Biochemist: What is the target, and how does the starting design sit on it?

Structural biologist: The target is the ferredoxin subunit of a non-heme iron oxygenase from a Paracoccaceae bacterium, and the binder is a 91-residue helical miniprotein. All structures and outcomes here are computed predictions, with no binding measured.

Biochemist: The target sequence is: MSNWVEVCAEGVIEPEELKGFRVDGGDYIVCRSSEGDYFGLAGLCTHEQVKLCEGMIFDNVLECPKHFGTFDIKTGEALTAPVYKDLKTYPIKVEGGKIYLGL

The starting binder is: QSKELRKRAEKIEELFREKYREVAREYYASGDEELGKLWKEIQEVLRKLIKALRKADTEDFDEKLIEEYKTEFLKLYEKAEKVIEELKKSQ

Computed backbone of the complex, before any changes:
């Protein structure tokens, strides 16, 4: 069903950090929670198409860098104005010390 | 005592997050490359500062480290404020 794309080695992304990946013209992010788990999300803010990889995560909440709308990194849920539309989520697989994003 | 330390850390975090957001707004409004570079440096220092502040009531709390990060942040912020001021004058 999903097309698995290797995005980086396990451990490259520190807890409460994220990394952006461009795959086949799409923008994606992989976020790591404070607990150490990985989550895949659409990489553009739903408000103005700003690259979310340029934002910051605090307490597992991703803040868009332009107008500071926020999303839950685990579910993609839009949490605060000006964002109202959730981010699409993508499955993550960790195998052989590598992180894969399911597109 | 540790309640007081936690409260101070929270106030510092909010203050510095507000300063970061101010620079972010000006960067995205102008697109200025020098400001963008400063903004990214500010972001990296803020991340370190917040991680250190979040240890406020633990054995790992390091007030000297926090003051070093605050000083580093404020030096970058002062540079960013000067760039912002110059951009406004060129209006």
């Amino acid at each position: 069903m999903s097309n698995w794309v290797e995005v980086c080695a396990e451990g490259v992304i520190e807890p409460e950090e994220l990394k952006g990946f461009r795959v086949d013209g799409g923008d994606y992010i992989v976020c790591r929670s404070s607990e150490g788990d990985y989550f895949g999300l659409a990489g553009l803010c739903t408000h103005e198409q700003v690259k979310l990889c340029e934002g910051m995560i605090f307490d597992n909440v991703l803040e868009c860098p332009k107008h500071f709308g926020t999303f839950d990194i685990k579910t993609g849920e839009a949490l605060t104005a000006p964002v109202y539309k959730d981010l699409k989520t993508y499955p993550i697989k960790v195998e052989g010390g590598k992180i894969y994003l399911g597109l | 005592q540790s309640k007081e330390l936690r409260k101070r850390a929270e106030k510092i975090e909010e203050l510095f997050r507000e300063k970061y957001r101010e620079v972010a707004r000006e960067y995205y409004a102008s697109g200025d490359e020098e400001l963008g570079k400063l903004w990214k440096e500010i972001q990296e220092v803020l991340r370190k500062l917040i991680k250190a502040l979040r240890k406020a009531d633990t054995e790992d709390f390091d007030e000297k480290l926090i003051e070093e990060y605050k000083t580093e942040f404020l030096k970058l912020y002062e540079k960013a404020e000067k760039v912002i001021e110059e951009l406004k004058k060129s209006q």

Structural biologist: Two binder helices meet the target. On helix 1, R17 and R21 form salt bridges with the target's E63, while Y20, A24, R25 and Y28 lie along its exposed M56, F68 and neighbouring loops. On helix 2, W39, Q43, L46, R47 and I50 cover the target's E54, M56 and F58, and K51 and R54 pair with its E17 and D59.

Biochemist: How would you characterise the binding outcome of Y20L+R54T?

Structural biologist: Predicted binding is about unchanged. Y20 rests on the target's M56, which the smaller leucine only grazes, and threonine gives up R54's salt bridge to the target's D59. A new bridge from binder K40 to target E54 may compensate. The starting sequence remains the working design.

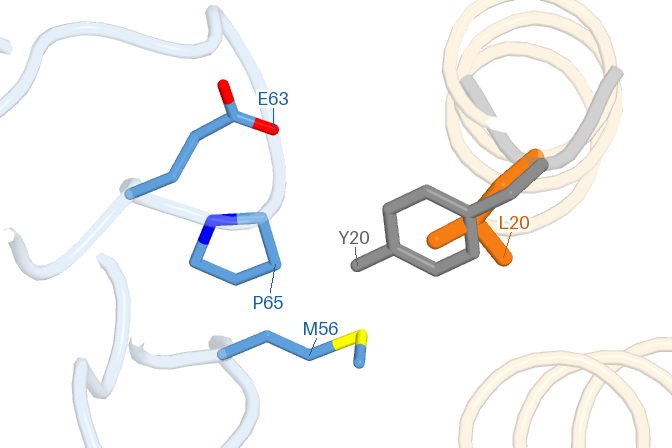
Y20L beside the target's M56, E63 and P65, with the old side chain gray, the new one orange and target residues blue. Dashes in these pictures mark polar contacts in a single prediction; the discussion ignores those that don't recur across predictions.

Biochemist: Is the effect of R17K+R21E on affinity positive, negative or null?

Structural biologist: Negative, in the prediction, with no reliable placement of the binder. Both arginines pair with the target's E63, and they also lie against its F58 and F68 respectively. Lysine keeps the charge, but glutamate at 21 would face another acid, a plausible source of repulsion. Neither is kept.

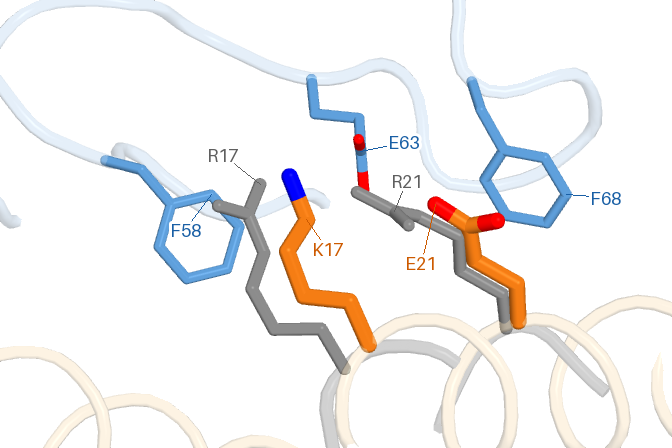
R17K+R21E with the target's F58, E63 and F68.

Biochemist: Does Y28Q+R47K raise, lower or preserve binding?

Structural biologist: It is predicted to lower it, so the working design stands. Y28, on helix 1, nestles against the target's V50, P65 and K66 and hydrogen-bonds to its E54; glutamine merely brushes P65. Lysine at 47 retains contact with the target's M56 and forms a salt bridge with its E17, so the missing ring seems the likelier cause.

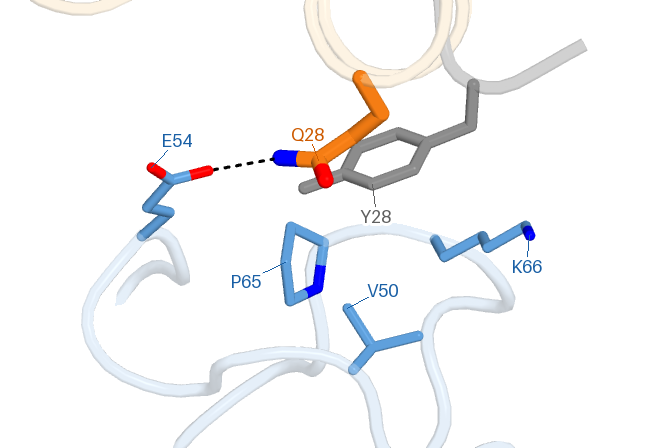
Y28Q with the target's V50, E54, P65 and K66.

Biochemist: With R17A+R21M, is binding tightened or loosened?

Structural biologist: Greatly loosened, by the look of the model, which finds no convincing arrangement. Neither replacement can pair with the target's E63, and alanine offers little to cover its F58. Losing charge and surface together may be too much, and the pair is dropped.

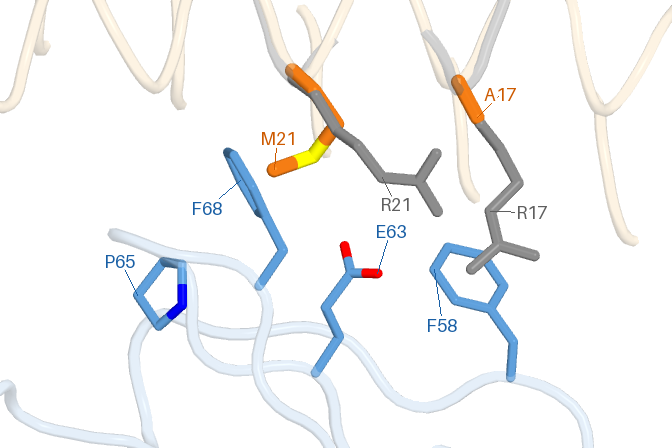
R17A+R21M laid onto the earlier design's pose, near the target's F58, E63 and F68.

Biochemist: What is the outcome of Y28E+L46F?

Structural biologist: Severely impaired binding is predicted, with the docking uncertain. Glutamate would replace Y28's ring with a negative charge near the target's E54. On helix 2, phenylalanine might crowd the target's M56, where L46 sits. Either could be responsible, and neither carries forward.

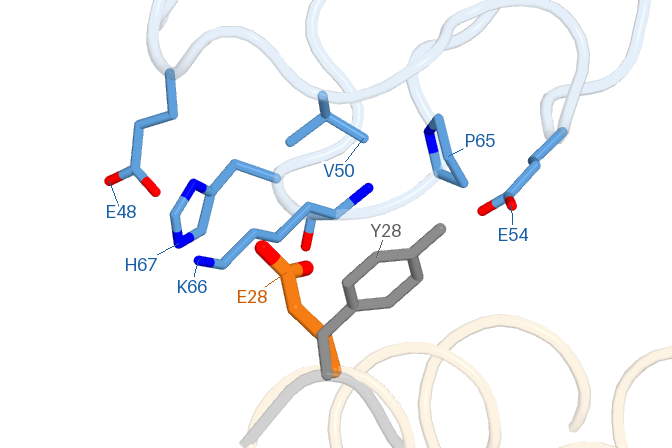
Y28E laid onto the earlier design's pose, near the target's V50, E54, P65 and K66.

Biochemist: Is R17I+Y28D positive, negative or null?

Structural biologist: The computed effect is negative, again without a trustworthy pose. Isoleucine could still cover the target's F58, though it cannot pair with E63. Aspartate is short and acidic, seemingly a poor substitute for a ring spanning the target's V50 and P65. The working design is unchanged.

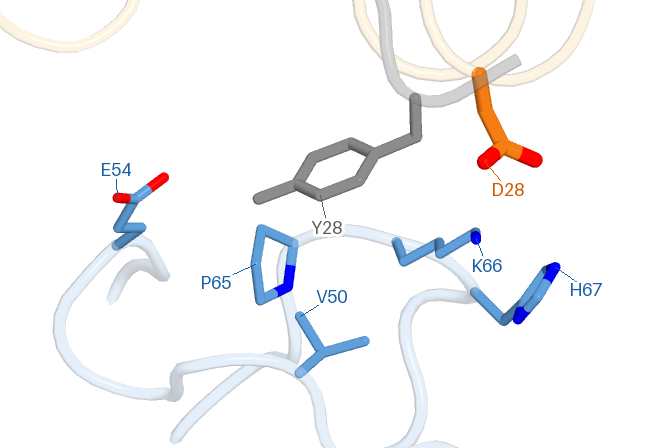
Y28D with the target's V50, E54, P65 and K66.

Biochemist: Does R21M+R47H raise, lower or preserve binding?

Structural biologist: It roughly preserves predicted binding and is not adopted. Methionine loses the bridge to the target's E63 but stays on its F68. Histidine trades R47's packing against target E17 for backbone hydrogen bonds to E16 and I57, and touches M56 and F58. Binder Y20 gains contact with F68, while R17, R25 and Y28 each give up some packing. Gains and losses appear to cancel.

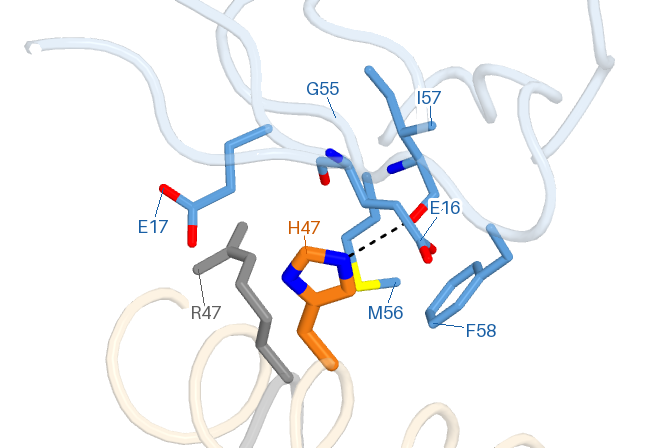
R47H with the target's E16, E17, M56, I57 and F58.

Biochemist: Does R21V+Q43Y tighten or loosen binding?

Structural biologist: The model suggests a sharp loosening and cannot settle on a pose. Valine lacks R21's charge and reach. Q43, on helix 2, hydrogen-bonds to the backbone of the target's E54 and leans on its M56, an arrangement a bulky tyrosine may be unable to copy. Both are discarded.

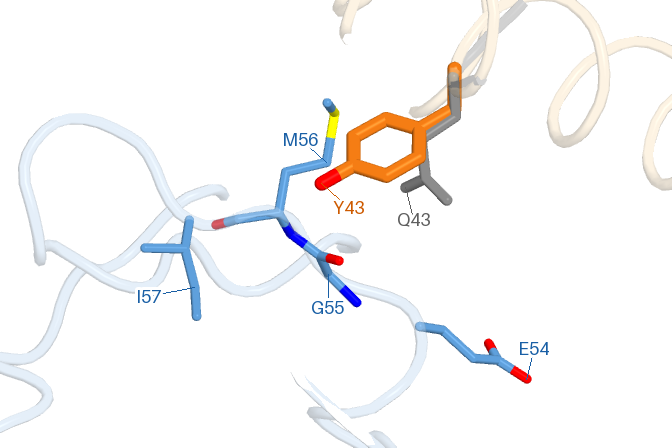
Q43Y laid onto the earlier design's pose, near the target's E54, G55 and M56.

Biochemist: How would you characterise R25S+R54K?

Structural biologist: Improved binding is predicted, and this becomes the working design. Serine only skims the target's K66 and F68, whereas R25 lies against F68. Lysine at 54 keeps the bridge to the target's D59 and adds one to its E16, and binder R47 now pairs with target E17. Better charge pairing may explain the gain, though neither substitution is isolated.

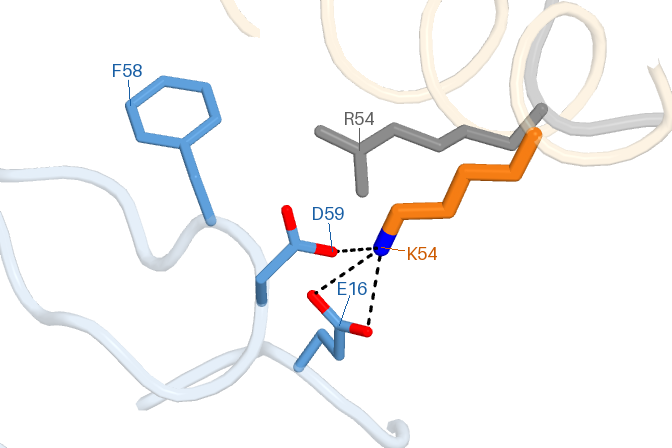
R54K with the target's E16, F58 and D59.

Biochemist: Is the effect of Y20F+A24D positive, negative or null?

Structural biologist: Strongly negative in the prediction, with no dependable pose, so neither stays. Phenylalanine retains the ring that meets the target's M56, losing only a hydroxyl. Aspartate would press a charge against the target's F68, where A24 packs, which I suspect costs more.

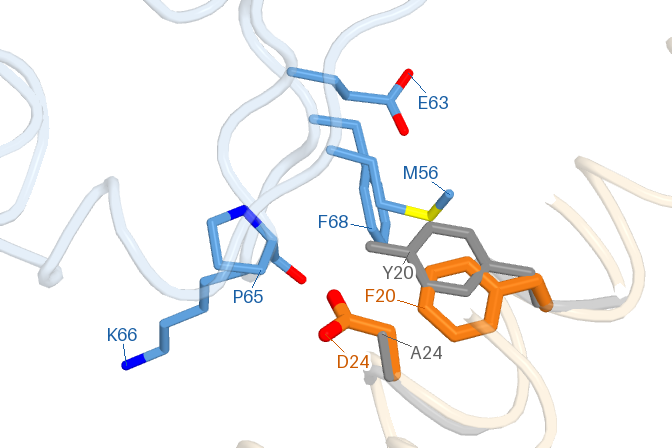
Y20F+A24D laid onto the earlier design's pose, near the target's M56, E63 and F68.

Biochemist: Does Y20L+Y28M raise, lower or preserve binding?

Structural biologist: It lowers predicted binding greatly, leaves the placement unresolved and is set aside. Y20L is tolerated alongside R54T, which casts suspicion on position 28. Methionine is hydrophobic but lacks tyrosine's flat face for the target's P65 and its hydroxyl for the target's E54.

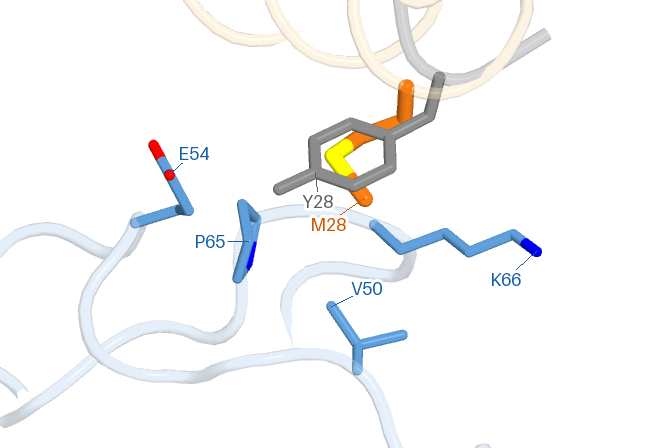
Y28M with the target's V50, E54, P65 and K66.

Biochemist: With R17I+K89A, is binding tightened or loosened?

Structural biologist: Tightened, going by the model, and both join the working design. Isoleucine keeps R17's contact with the target's F58 without the bridge to E63. Position 89, on helix 3, has no lasting target contact before or after. Binder R47 and K54 also lose their bridges to target E17 and E16, so the contacts don't explain the gain. It does suggest that Y28D drives the loss in R17I+Y28D.

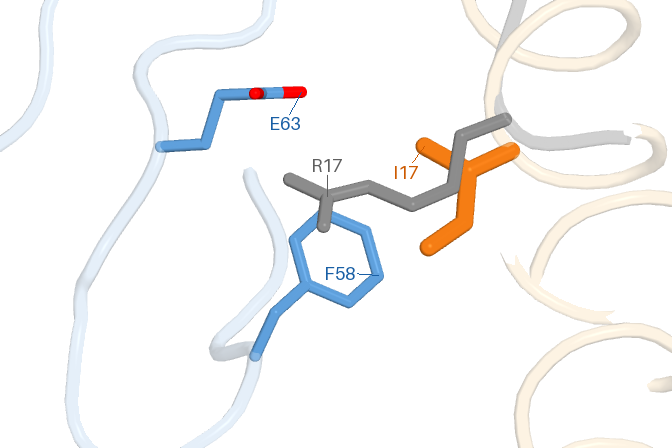
R17I with the target's F58 and E63.

Biochemist: What is the outcome of L46V+K54E?

Structural biologist: Predicted binding is badly impaired, with no credible pose. Valine may be too short to reach the target's M56 as L46 does, and glutamate would turn the attraction to its D59 into repulsion, plausibly worse than the neutral threonine tolerated earlier. Neither is retained.

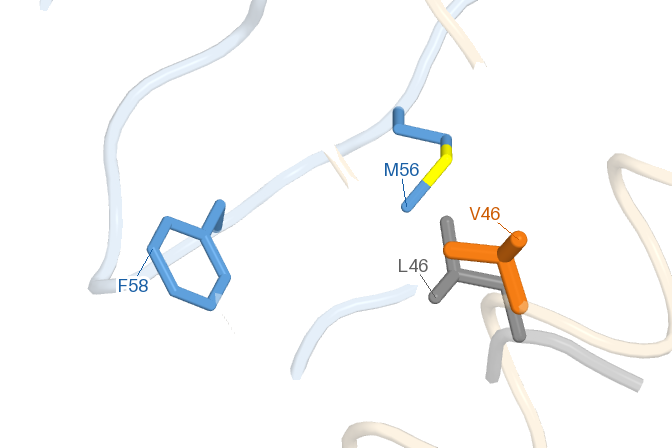
L46V with the target's M56 and F58.

Biochemist: Is A24Y+Q43M positive, negative or null?

Structural biologist: Very negative, as computed, and the binder's position is uncertain. Tyrosine probably needs more room than A24 has against the target's F68. Methionine resembles glutamine in size but cannot donate the hydrogen bond to the target's E54 backbone. The working design stands.

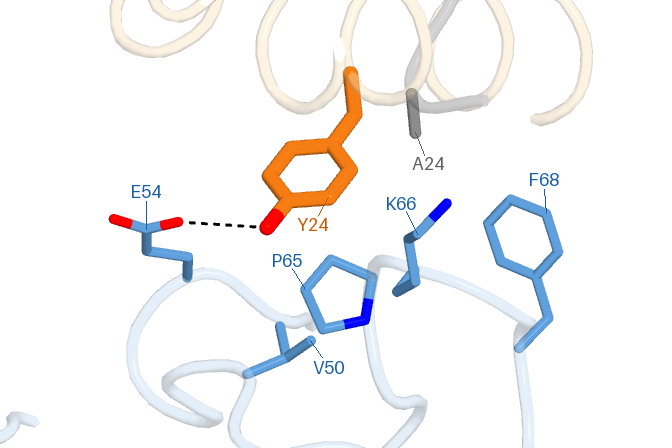
A24Y with the target's P65, K66 and F68.

Biochemist: Does R21K+Q43L raise, lower or preserve binding?

Structural biologist: It is expected to lower it steeply, with no well-defined complex, so both are dropped. Lysine preserves the charge facing the target's E63, although R21 is now that residue's only bridging partner and its shape may matter. Leucine, like methionine, forfeits Q43's backbone hydrogen bond.

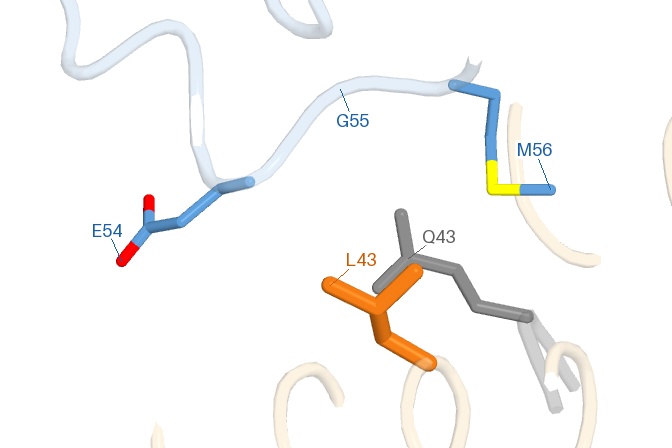
Q43L with the target's E54, G55 and M56.

Biochemist: Does I17K+W39N tighten or loosen binding?

Structural biologist: It tightens modelled binding, and both enter the working design. Lysine lies on the target's F58 as isoleucine does, presumably using its hydrocarbon stem. Asparagine, on helix 2, abandons W39's contacts with the target's E54 and P65. The tryptophan therefore looks dispensable, but these contacts don't reveal why the variant improves.

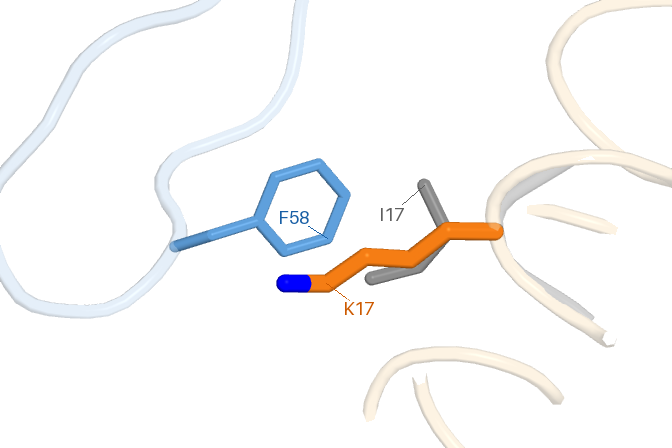
I17K with the target's F58.

Biochemist: How would you characterise R47E+K54R?

Structural biologist: Greatly impaired binding is predicted, so neither is kept. In the working design, R47 again pairs with the target's E17. Glutamate loses that contact and keeps only M56, while binder L46 slips off target F58. Arginine at 54 maintains the bridge to target D59, as in the starting design, so the charge reversal at 47 is the likelier cause.

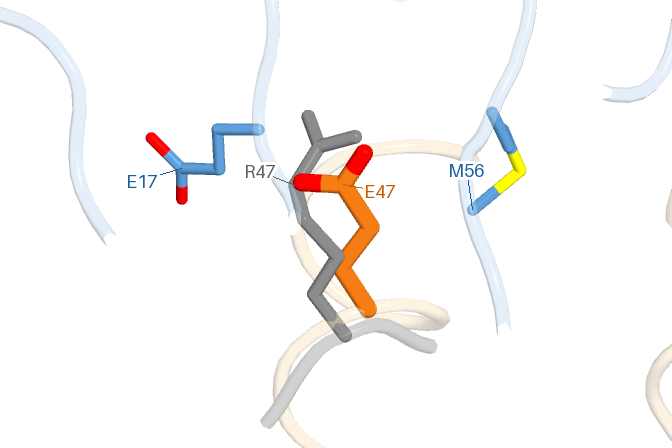
R47E with the target's E17 and M56.

Biochemist: Is the effect of Y20R+Q43D positive, negative or null?

Structural biologist: Strongly negative in the prediction, and the pair is left out. Arginine stays on the target's M56 and adds a bridge to its E63, while binder K51 gains one to target E17 and binder E13 no longer sits near target D59. But aspartate, though touching M56, loses Q43's backbone hydrogen bond, and L46 loses contact with target F58. The favourable charge changes apparently cannot offset those losses.

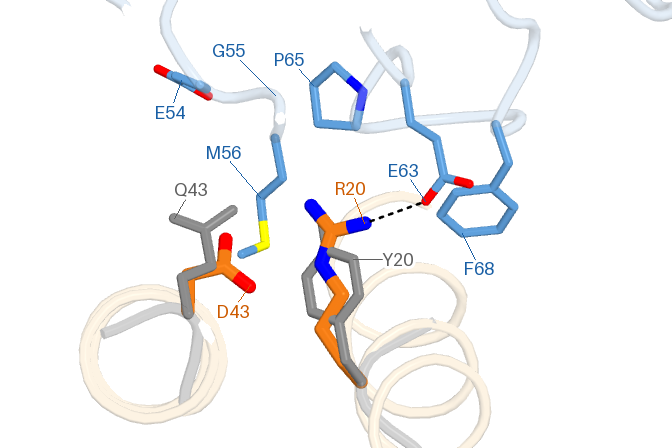
Y20R+Q43D with the target's E54, M56, E63 and F68.

Biochemist: Which design comes out best overall?

Structural biologist: The one carrying R17K+R25S+W39N+R54K+K89A relative to the start. Its predicted binding is far better, and its interface is modelled with confidence.

Its sequence is: QSKELRKRAEKIEELFKEKYREVASEYYASGDEELGKLNKEIQEVLRKLIKALKKADTEDFDEKLIEEYKTEFLKLYEKAEKVIEELKASQ

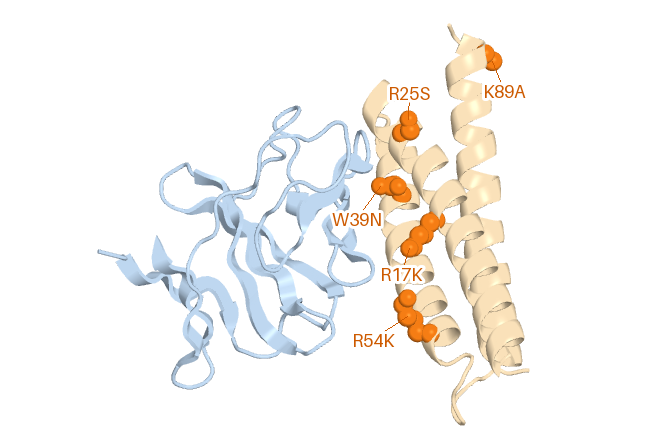
The final complex, with the target pale blue, the binder pale orange and side chains that differ from the start as orange spheres.

Biochemist: What does this target want from a binder?

Structural biologist: The predictions favor nonpolar cover over the target's M56, F58 and F68, bordered by positive charges. Binder Y20 and L46 cover M56, I50 and a sizeable side chain at 17 cover F58, and a small, uncharged A24 fits against F68. R21, R47 and K54 answer the target's E63, E17 and D59, although individual salt bridges can be spared.

They also favor keeping Y28, with its ring on the target's P65 and hydrogen bond to its E54, and Q43, with its hydrogen bond to that residue's backbone. Every variant replacing either fares worse, though always with a second substitution. Large side chains at 25 and 39 seem unnecessary. The changes to avoid, on these predictions, are acids at binder positions 21, 24, 28, 43, 47 and 54, bulk at 24, and probably resizing L46.